We started with a 75-residue minibinder set against a RidA family protein from Bacteroidota.

Target sequence: MKRTIRASQDNSSGTPFTPGVEAGGFVFISGQICQVFNTVTLRKDNITMETTQVMENLGAVLKGADLGYEHLVKCTIYITNLQYYAEVNRVYQTYFTVGDPPARETLGVKDLPRGVNVMISAIAYKG

Starting binder: SANYPDKLSPIAVKIYLKGYKEELEKVKKGGKSNYTAAELKEIIALYENLVKKNPGDPDYRKVLDLLRQILELVQ

The predicted pose of the binder on its target:
Amino acid sequence: MKRTIRASQDNSSGTPFTPGVEAGGFVFISGQICQVFNTVTLRKDNITMETTQVMENLGAVLKGADLGYEHLVKCTIYITNLQYYAEVNRVYQTYFTVGDPPARETLGVKDLPRGVNVMISAIAYKG
Amino acid sequence: SANYPDKLSPIAVKIYLKGYKEELEKVKKGGKSNYTAAELKEIIALYENLVKKNPGDPDYRKVLDLLRQILELVQ
């Protein structure tokens, strides 16, 4: 049986996808981009602010499932230019302060939705 | 819907505060804002809620003040 997970400050209302889906103790989290909470605005200033907003949005979905970043078991990072890799990593790692970080892959892609530079999808496990 | 967060992480607010300071200085010197007036108004509404929910935290007010100054220059 699957259950819909939404952030308390849900940005996805009216979209054709679900922010999070819980099934079998796992939570599958849709790719997060730099959309500012409860707006259509993108945090497009620079890669540091963009990645920070992506991570904050990921956290908001986790919170909707009563989970934290420590429950993540897999992250997939999509970036439009591998030159961003080091700065994306720097921001990303600040969110994992306890235990081992999740399994991860990073892909360089041509384009992302709405012309953003960073997207992160993830899987969490309730334990 | 007006489903705003009660607070943001302290690290995120610090990063955003720095970014908006740089944005304001850029726009004051005749540079183009990263945001339209409509976009700025959306972010302002978020920070108005954060200030209301967190009256003792000066950083939300600092961000709100910066955004309002940028908006005034953009529109």

All structures and binding effects here were model predictions, and experiments might show something different.

The binder's opening loop lay against target Gln9, Phe37, Asn38 and Glu56. Its first helix crossed target Met49, Thr52, Gln53 and Glu56 and reached Arg43. The next loop and second helix met the target loop running from Thr39 to Asp45.

## Trial 1: Both helices

The p.Tyr20Ser + p.Glu39His + p.Glu42Ser variant lost a great deal of predicted affinity. The original residues had supplied hydrogen bonds to target Arg43 and Thr41 and a salt bridge to Lys44. Losing these may have hurt, but no reliable pose emerged to explain the result.

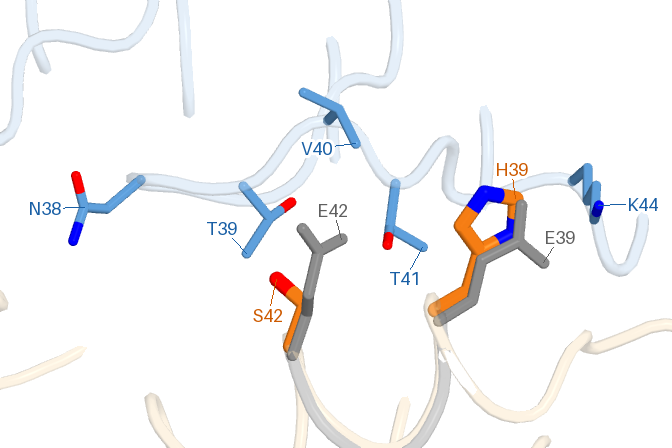
Here p.Glu39His + p.Glu42Ser is overlaid on the earlier pose near target Thr39, Thr41 and Lys44, with old side chains gray, new ones orange and target residues blue. Only one of the repeated predictions is pictured each time, with dashes for its possible hydrogen bonds; only those that persist from model to model count as bonds in the text.

## Trial 2: Position 5

Once p.Pro5Tyr was in the sequence, predicted affinity was higher, and this became the baseline. Proline had touched target Gln9 and Phe37. Tyrosine kept Phe37, reached Glu56 and Ala60, and hydrogen-bonded to Gln53. Binder Tyr4 also gained a backbone hydrogen bond with target Ala7, perhaps because removing proline freed the loop.

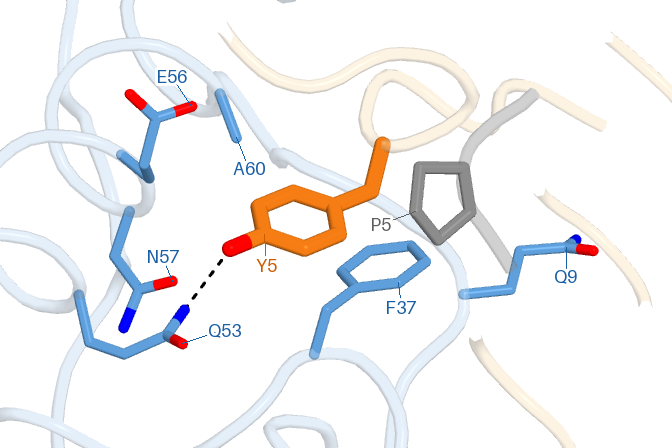
The p.Pro5Tyr substitution is shown with target Phe37, Gln53, Glu56 and Ala60.

## Trial 3: Position 9

Against the target, p.Ser9Trp was predicted to perform far worse than the baseline. Serine had hydrogen-bonded to target Glu56 through both backbone and side chain. The variant could not be placed with confidence; presumably the bulky indole did not fit.

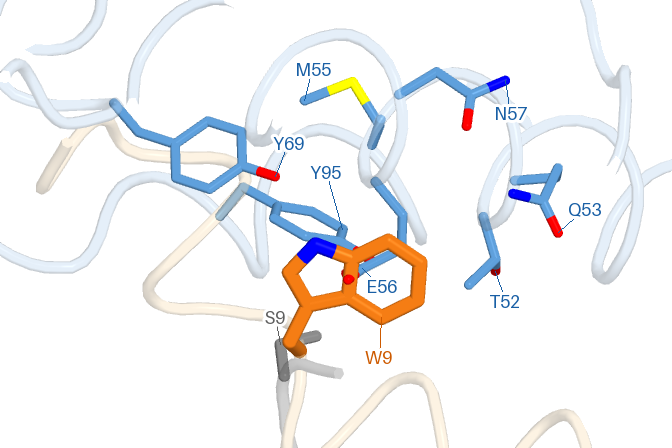
Here p.Ser9Trp is overlaid on the earlier pose near target Glu56, Tyr69 and Tyr95.

## Trial 4: Position 4

The p.Tyr4Lys variant lost predicted affinity. Tyrosine had rested against target Arg6, Ala7, Ala60, Lys63 and Gly64, whereas lysine met only Ser8 and gave up the backbone bond to Ala7. The broad ring probably anchored the loop better than a flexible, charged chain.

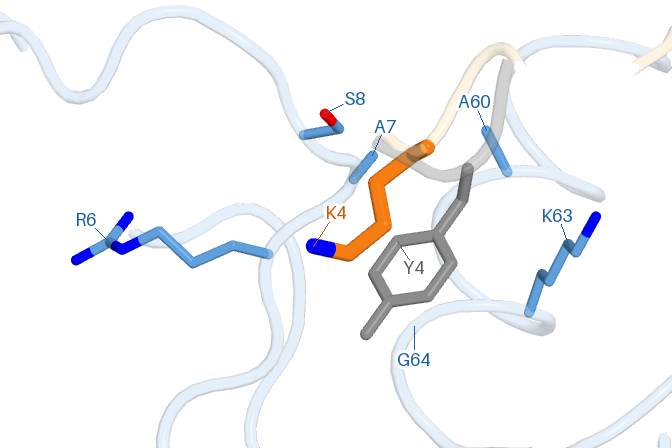
The p.Tyr4Lys substitution appears beside target Ala7, Ser8, Ala60 and Lys63.

## Trial 5: Two phenylalanines

With p.Ala2Phe + p.Tyr16Phe in place, computed affinity was higher, and both were carried forward. Where alanine had only grazed the target, binder Phe2 lay along Arg6 through Gln9 and paired backbones with Gln9. Binder Phe16 gave up hydrogen bonds to target Arg43 and Gln53 but packed against both, kept Thr52 and added Met49. Either substitution could have driven the gain.

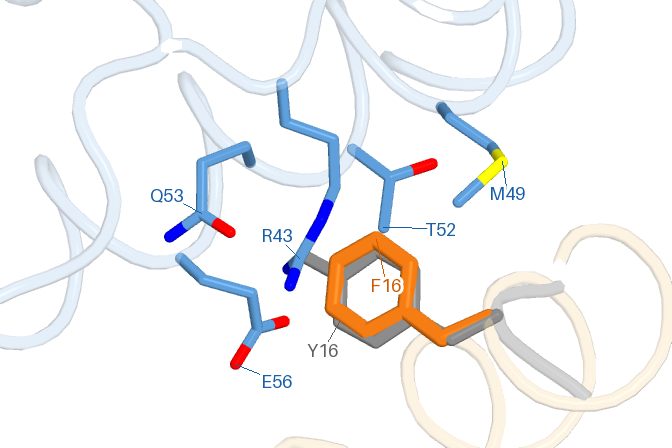
The p.Tyr16Phe substitution is shown among target Arg43, Met49, Thr52 and Gln53.

## Trial 6: Positions 6, 16 and 42

In the predictions, p.Asp6Arg + p.Phe16Trp + p.Glu42Asn performed far worse than the baseline. Binder Asp6 had formed a salt bridge with target Lys63, so arginine may have been repelled. Tryptophan may have crowded target Met49, and asparagine may have fallen short of Thr41. Without a dependable pose, these remained guesses.

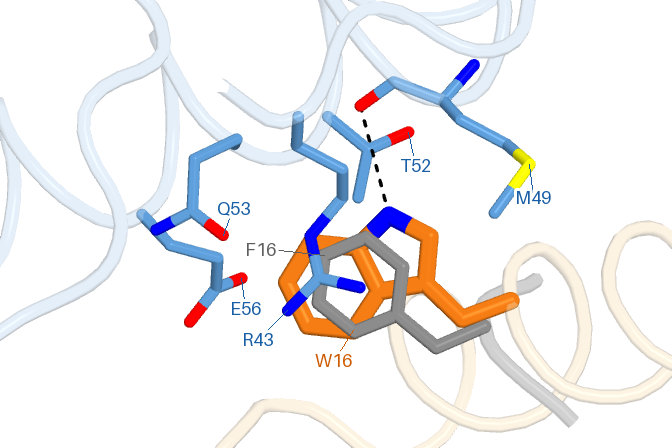
The p.Phe16Trp substitution appears with target Arg43, Met49, Thr52 and Gln53.

## Trial 7: Three branched side chains

The p.Ser9Thr + p.Ile15Val + p.Leu46Val variant gained predicted affinity and became the baseline. Threonine preserved the hydrogen bonds to target Glu56 and, with its extra methyl, also packed against it. Binder Val15 kept target Met49 and Thr52, while Val46 met target Phe37 where leucine had only brushed Val36. No single substitution could be credited.

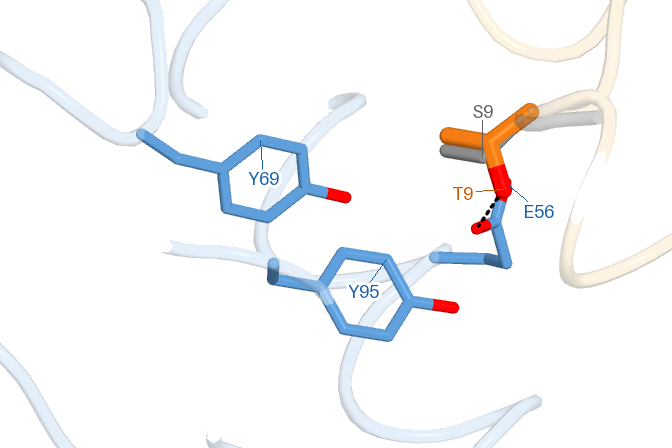
The p.Ser9Thr substitution is shown with target Glu56, Tyr69 and Tyr95.

## Trial 8: The amino terminus

Once p.Ser1Gly was introduced, predicted affinity was about unchanged, and the baseline kept serine. Contact with target Gln9 faded, while other contacts came and went, suggesting that this side chain contributed little.

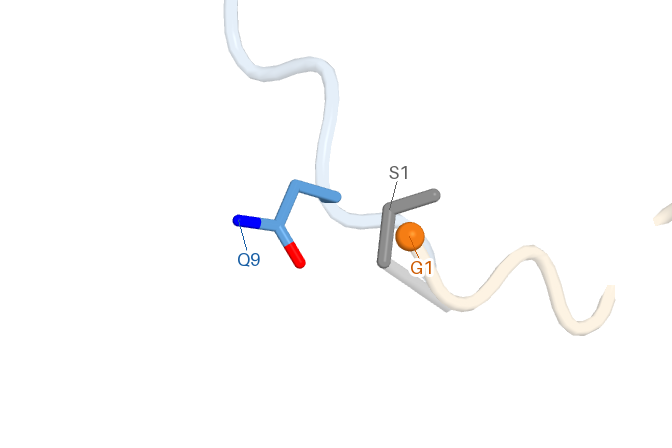
The p.Ser1Gly substitution appears beside target Gln9.

## Trial 9: Lysine at position 12

Against the target, p.Ala12Lys was modelled as far worse than the baseline. Alanine had sat against target Glu56. Despite offering the opposite charge, the lysine variant found no convincing pose, possibly for lack of room.

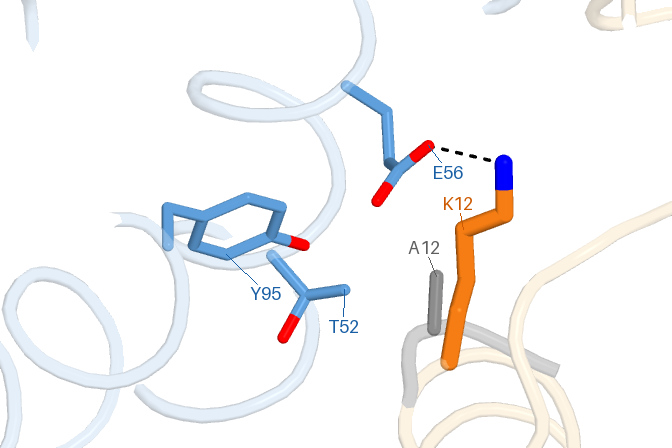
The p.Ala12Lys substitution is shown with target Thr52, Glu56 and Tyr95.

## Trial 10: Positions 19 and 39

The p.Gly19Val + p.Glu39Leu variant lost much of its predicted affinity. Glycine had skimmed target Met49, and glutamate had leaned on Thr41. Valine might have obstructed the helix's approach, or leucine might have suited the polar loop poorly, but the pose was too uncertain to tell.

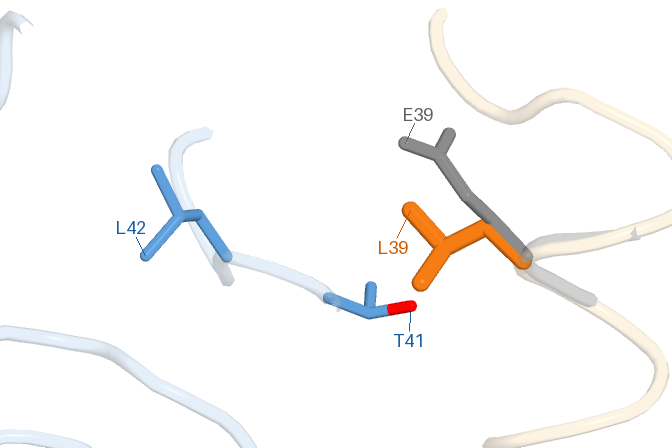
Here p.Glu39Leu is overlaid on the earlier pose beside target Thr41 and Leu42.

## Trial 11: Position 13

With p.Val13Gln in the sequence, predicted affinity was higher, giving a new baseline. Neither residue touched the target consistently, so direct contacts did not explain the gain. Among small shifts elsewhere, binder Asn3, Ile11 and Val46 picked up target Phe37, Tyr95 and Val36, respectively.

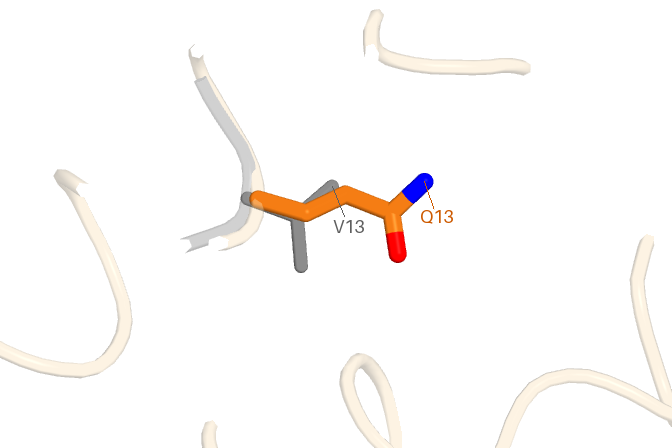
The p.Val13Gln substitution is shown with no target residue near enough to draw.

## Trial 12: Positions 16 and 47

The p.Phe16Tyr + p.Tyr47Leu variant was predicted to perform worse than the baseline. The restored hydroxyl at binder position 16 bonded to target Arg43 and Gln53, while position 47 lost its faint touch on Arg43. Together with trial 5, this suggested that those hydrogen bonds offered little, although neither trial isolated position 16.

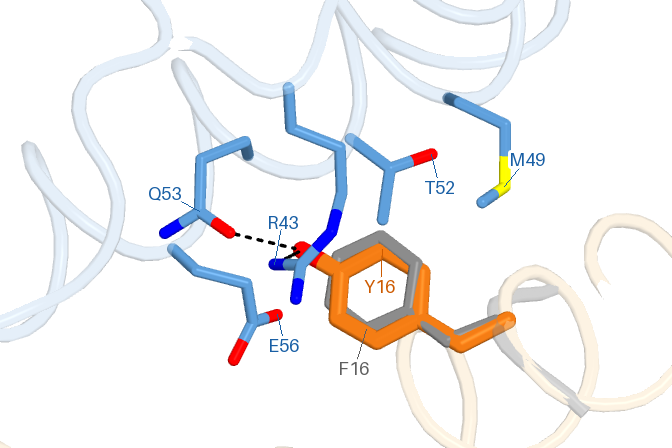
The p.Phe16Tyr substitution appears among target Arg43, Met49, Thr52 and Gln53.

## Trial 13: Positions 15, 35 and 39

The p.Val15His + p.Tyr35Lys + p.Glu39Leu variant lost predicted affinity by a wide margin. Histidine let go of target Met49. Lysine formed a salt bridge with target Asp45 but sacrificed tyrosine's packing there and on Thr41, which leucine still touched. Lost packing plausibly outweighed the new charge pair, though the blame could not be divided.

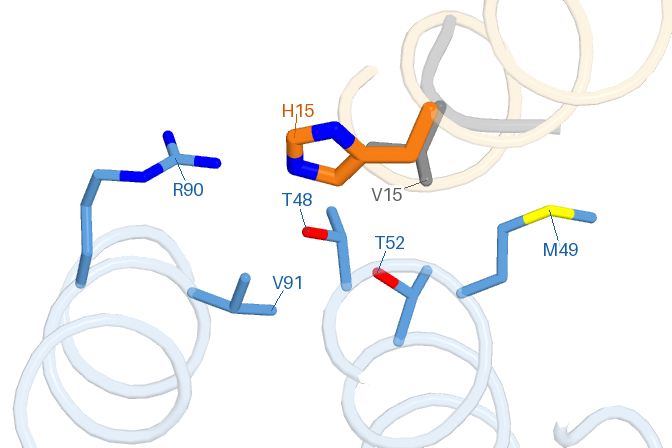
The p.Val15His substitution is shown with target Thr48, Met49 and Thr52.

## Trial 14: Arginine at position 12

Once p.Ala12Arg was present, computed affinity was far lower. Arginine added a salt bridge to target Glu56 and hydrogen bonds to Thr94 and Tyr95, yet binder Thr9 lost its whole grip on Glu56. The new contacts apparently displaced more valuable ones.

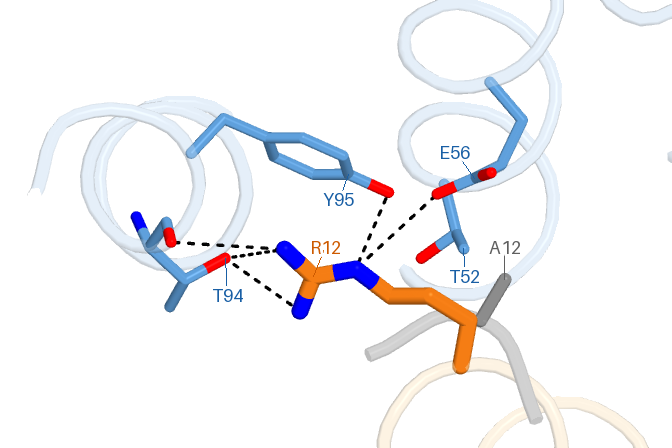
The p.Ala12Arg substitution appears with target Thr52, Glu56, Thr94 and Tyr95.

## Trial 15: Positions 1, 3 and 42

Against the target, p.Ser1Glu + p.Asn3Ile + p.Glu42Pro was predicted to fare far worse than the baseline. Glutamate left target Gln9, isoleucine traded Ser8 and Phe37 for Ala7, and proline dropped the hydrogen bonds to Val40 and Thr41. The binder shifted, and its Phe2 and Tyr4 lost their backbone pairing with the target. Any of these losses could have mattered.

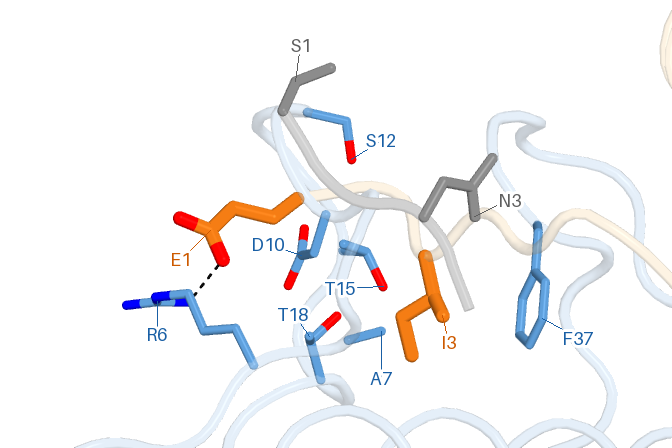
Here p.Ser1Glu + p.Asn3Ile is shown near target Arg6, Ala7 and Phe37, with the old binder overlaid on the new pose.

## Trial 16: Asparagine at position 12

The p.Ala12Asn variant suffered a large loss of predicted affinity. Asparagine hydrogen-bonded to target Glu56 and Tyr95, but binder Thr9 stopped packing on Glu56, and binder Ile11 left target Thr94. As with lysine and arginine, a larger polar side chain seemed to disturb a close fit.

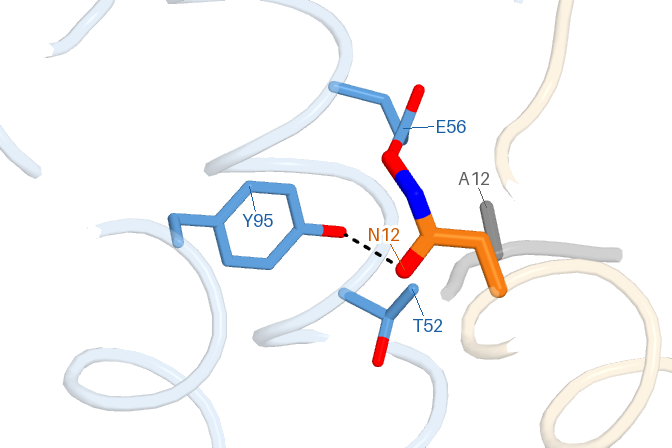
The p.Ala12Asn substitution is shown with target Thr52, Glu56 and Tyr95.

## What the predictions favored

The best design came from trial 11 and was predicted to bind far better than the start. It carried p.Ala2Phe + p.Pro5Tyr + p.Ser9Thr + p.Val13Gln + p.Ile15Val + p.Tyr16Phe + p.Leu46Val.

Final binder: SFNYYDKLTPIAQKVFLKGYKEELEKVKKGGKSNYTAAELKEIIAVYENLVKKNPGDPDYRKVLDLLRQILELVQ

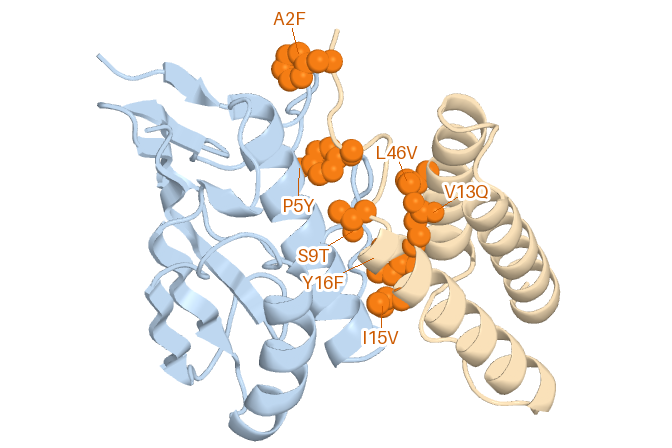
The whole final complex shows the target pale blue, the binder pale orange and the side chains changed from the start as orange spheres.

So what did this target want? The predictions favored aromatic rings at binder positions 2, 4 and 5, with backbone pairing to target Ala7 and Gln9. Around target Glu56, they favored a small hydroxyl side chain at binder position 9 and alanine at 12. Glutamine at 13 helped, apparently indirectly.

On less direct evidence, they favored nonpolar binder Val15 and Phe16 over target Met49 and Thr52, and keeping binder Tyr20, Tyr35, Glu39 and Glu42 against the target's polar loop.

The changes to avoid, by these predictions, were lysine at binder position 4, tryptophan at 9, and larger polar residues at 12, even when they offered new hydrogen bonds or a salt bridge.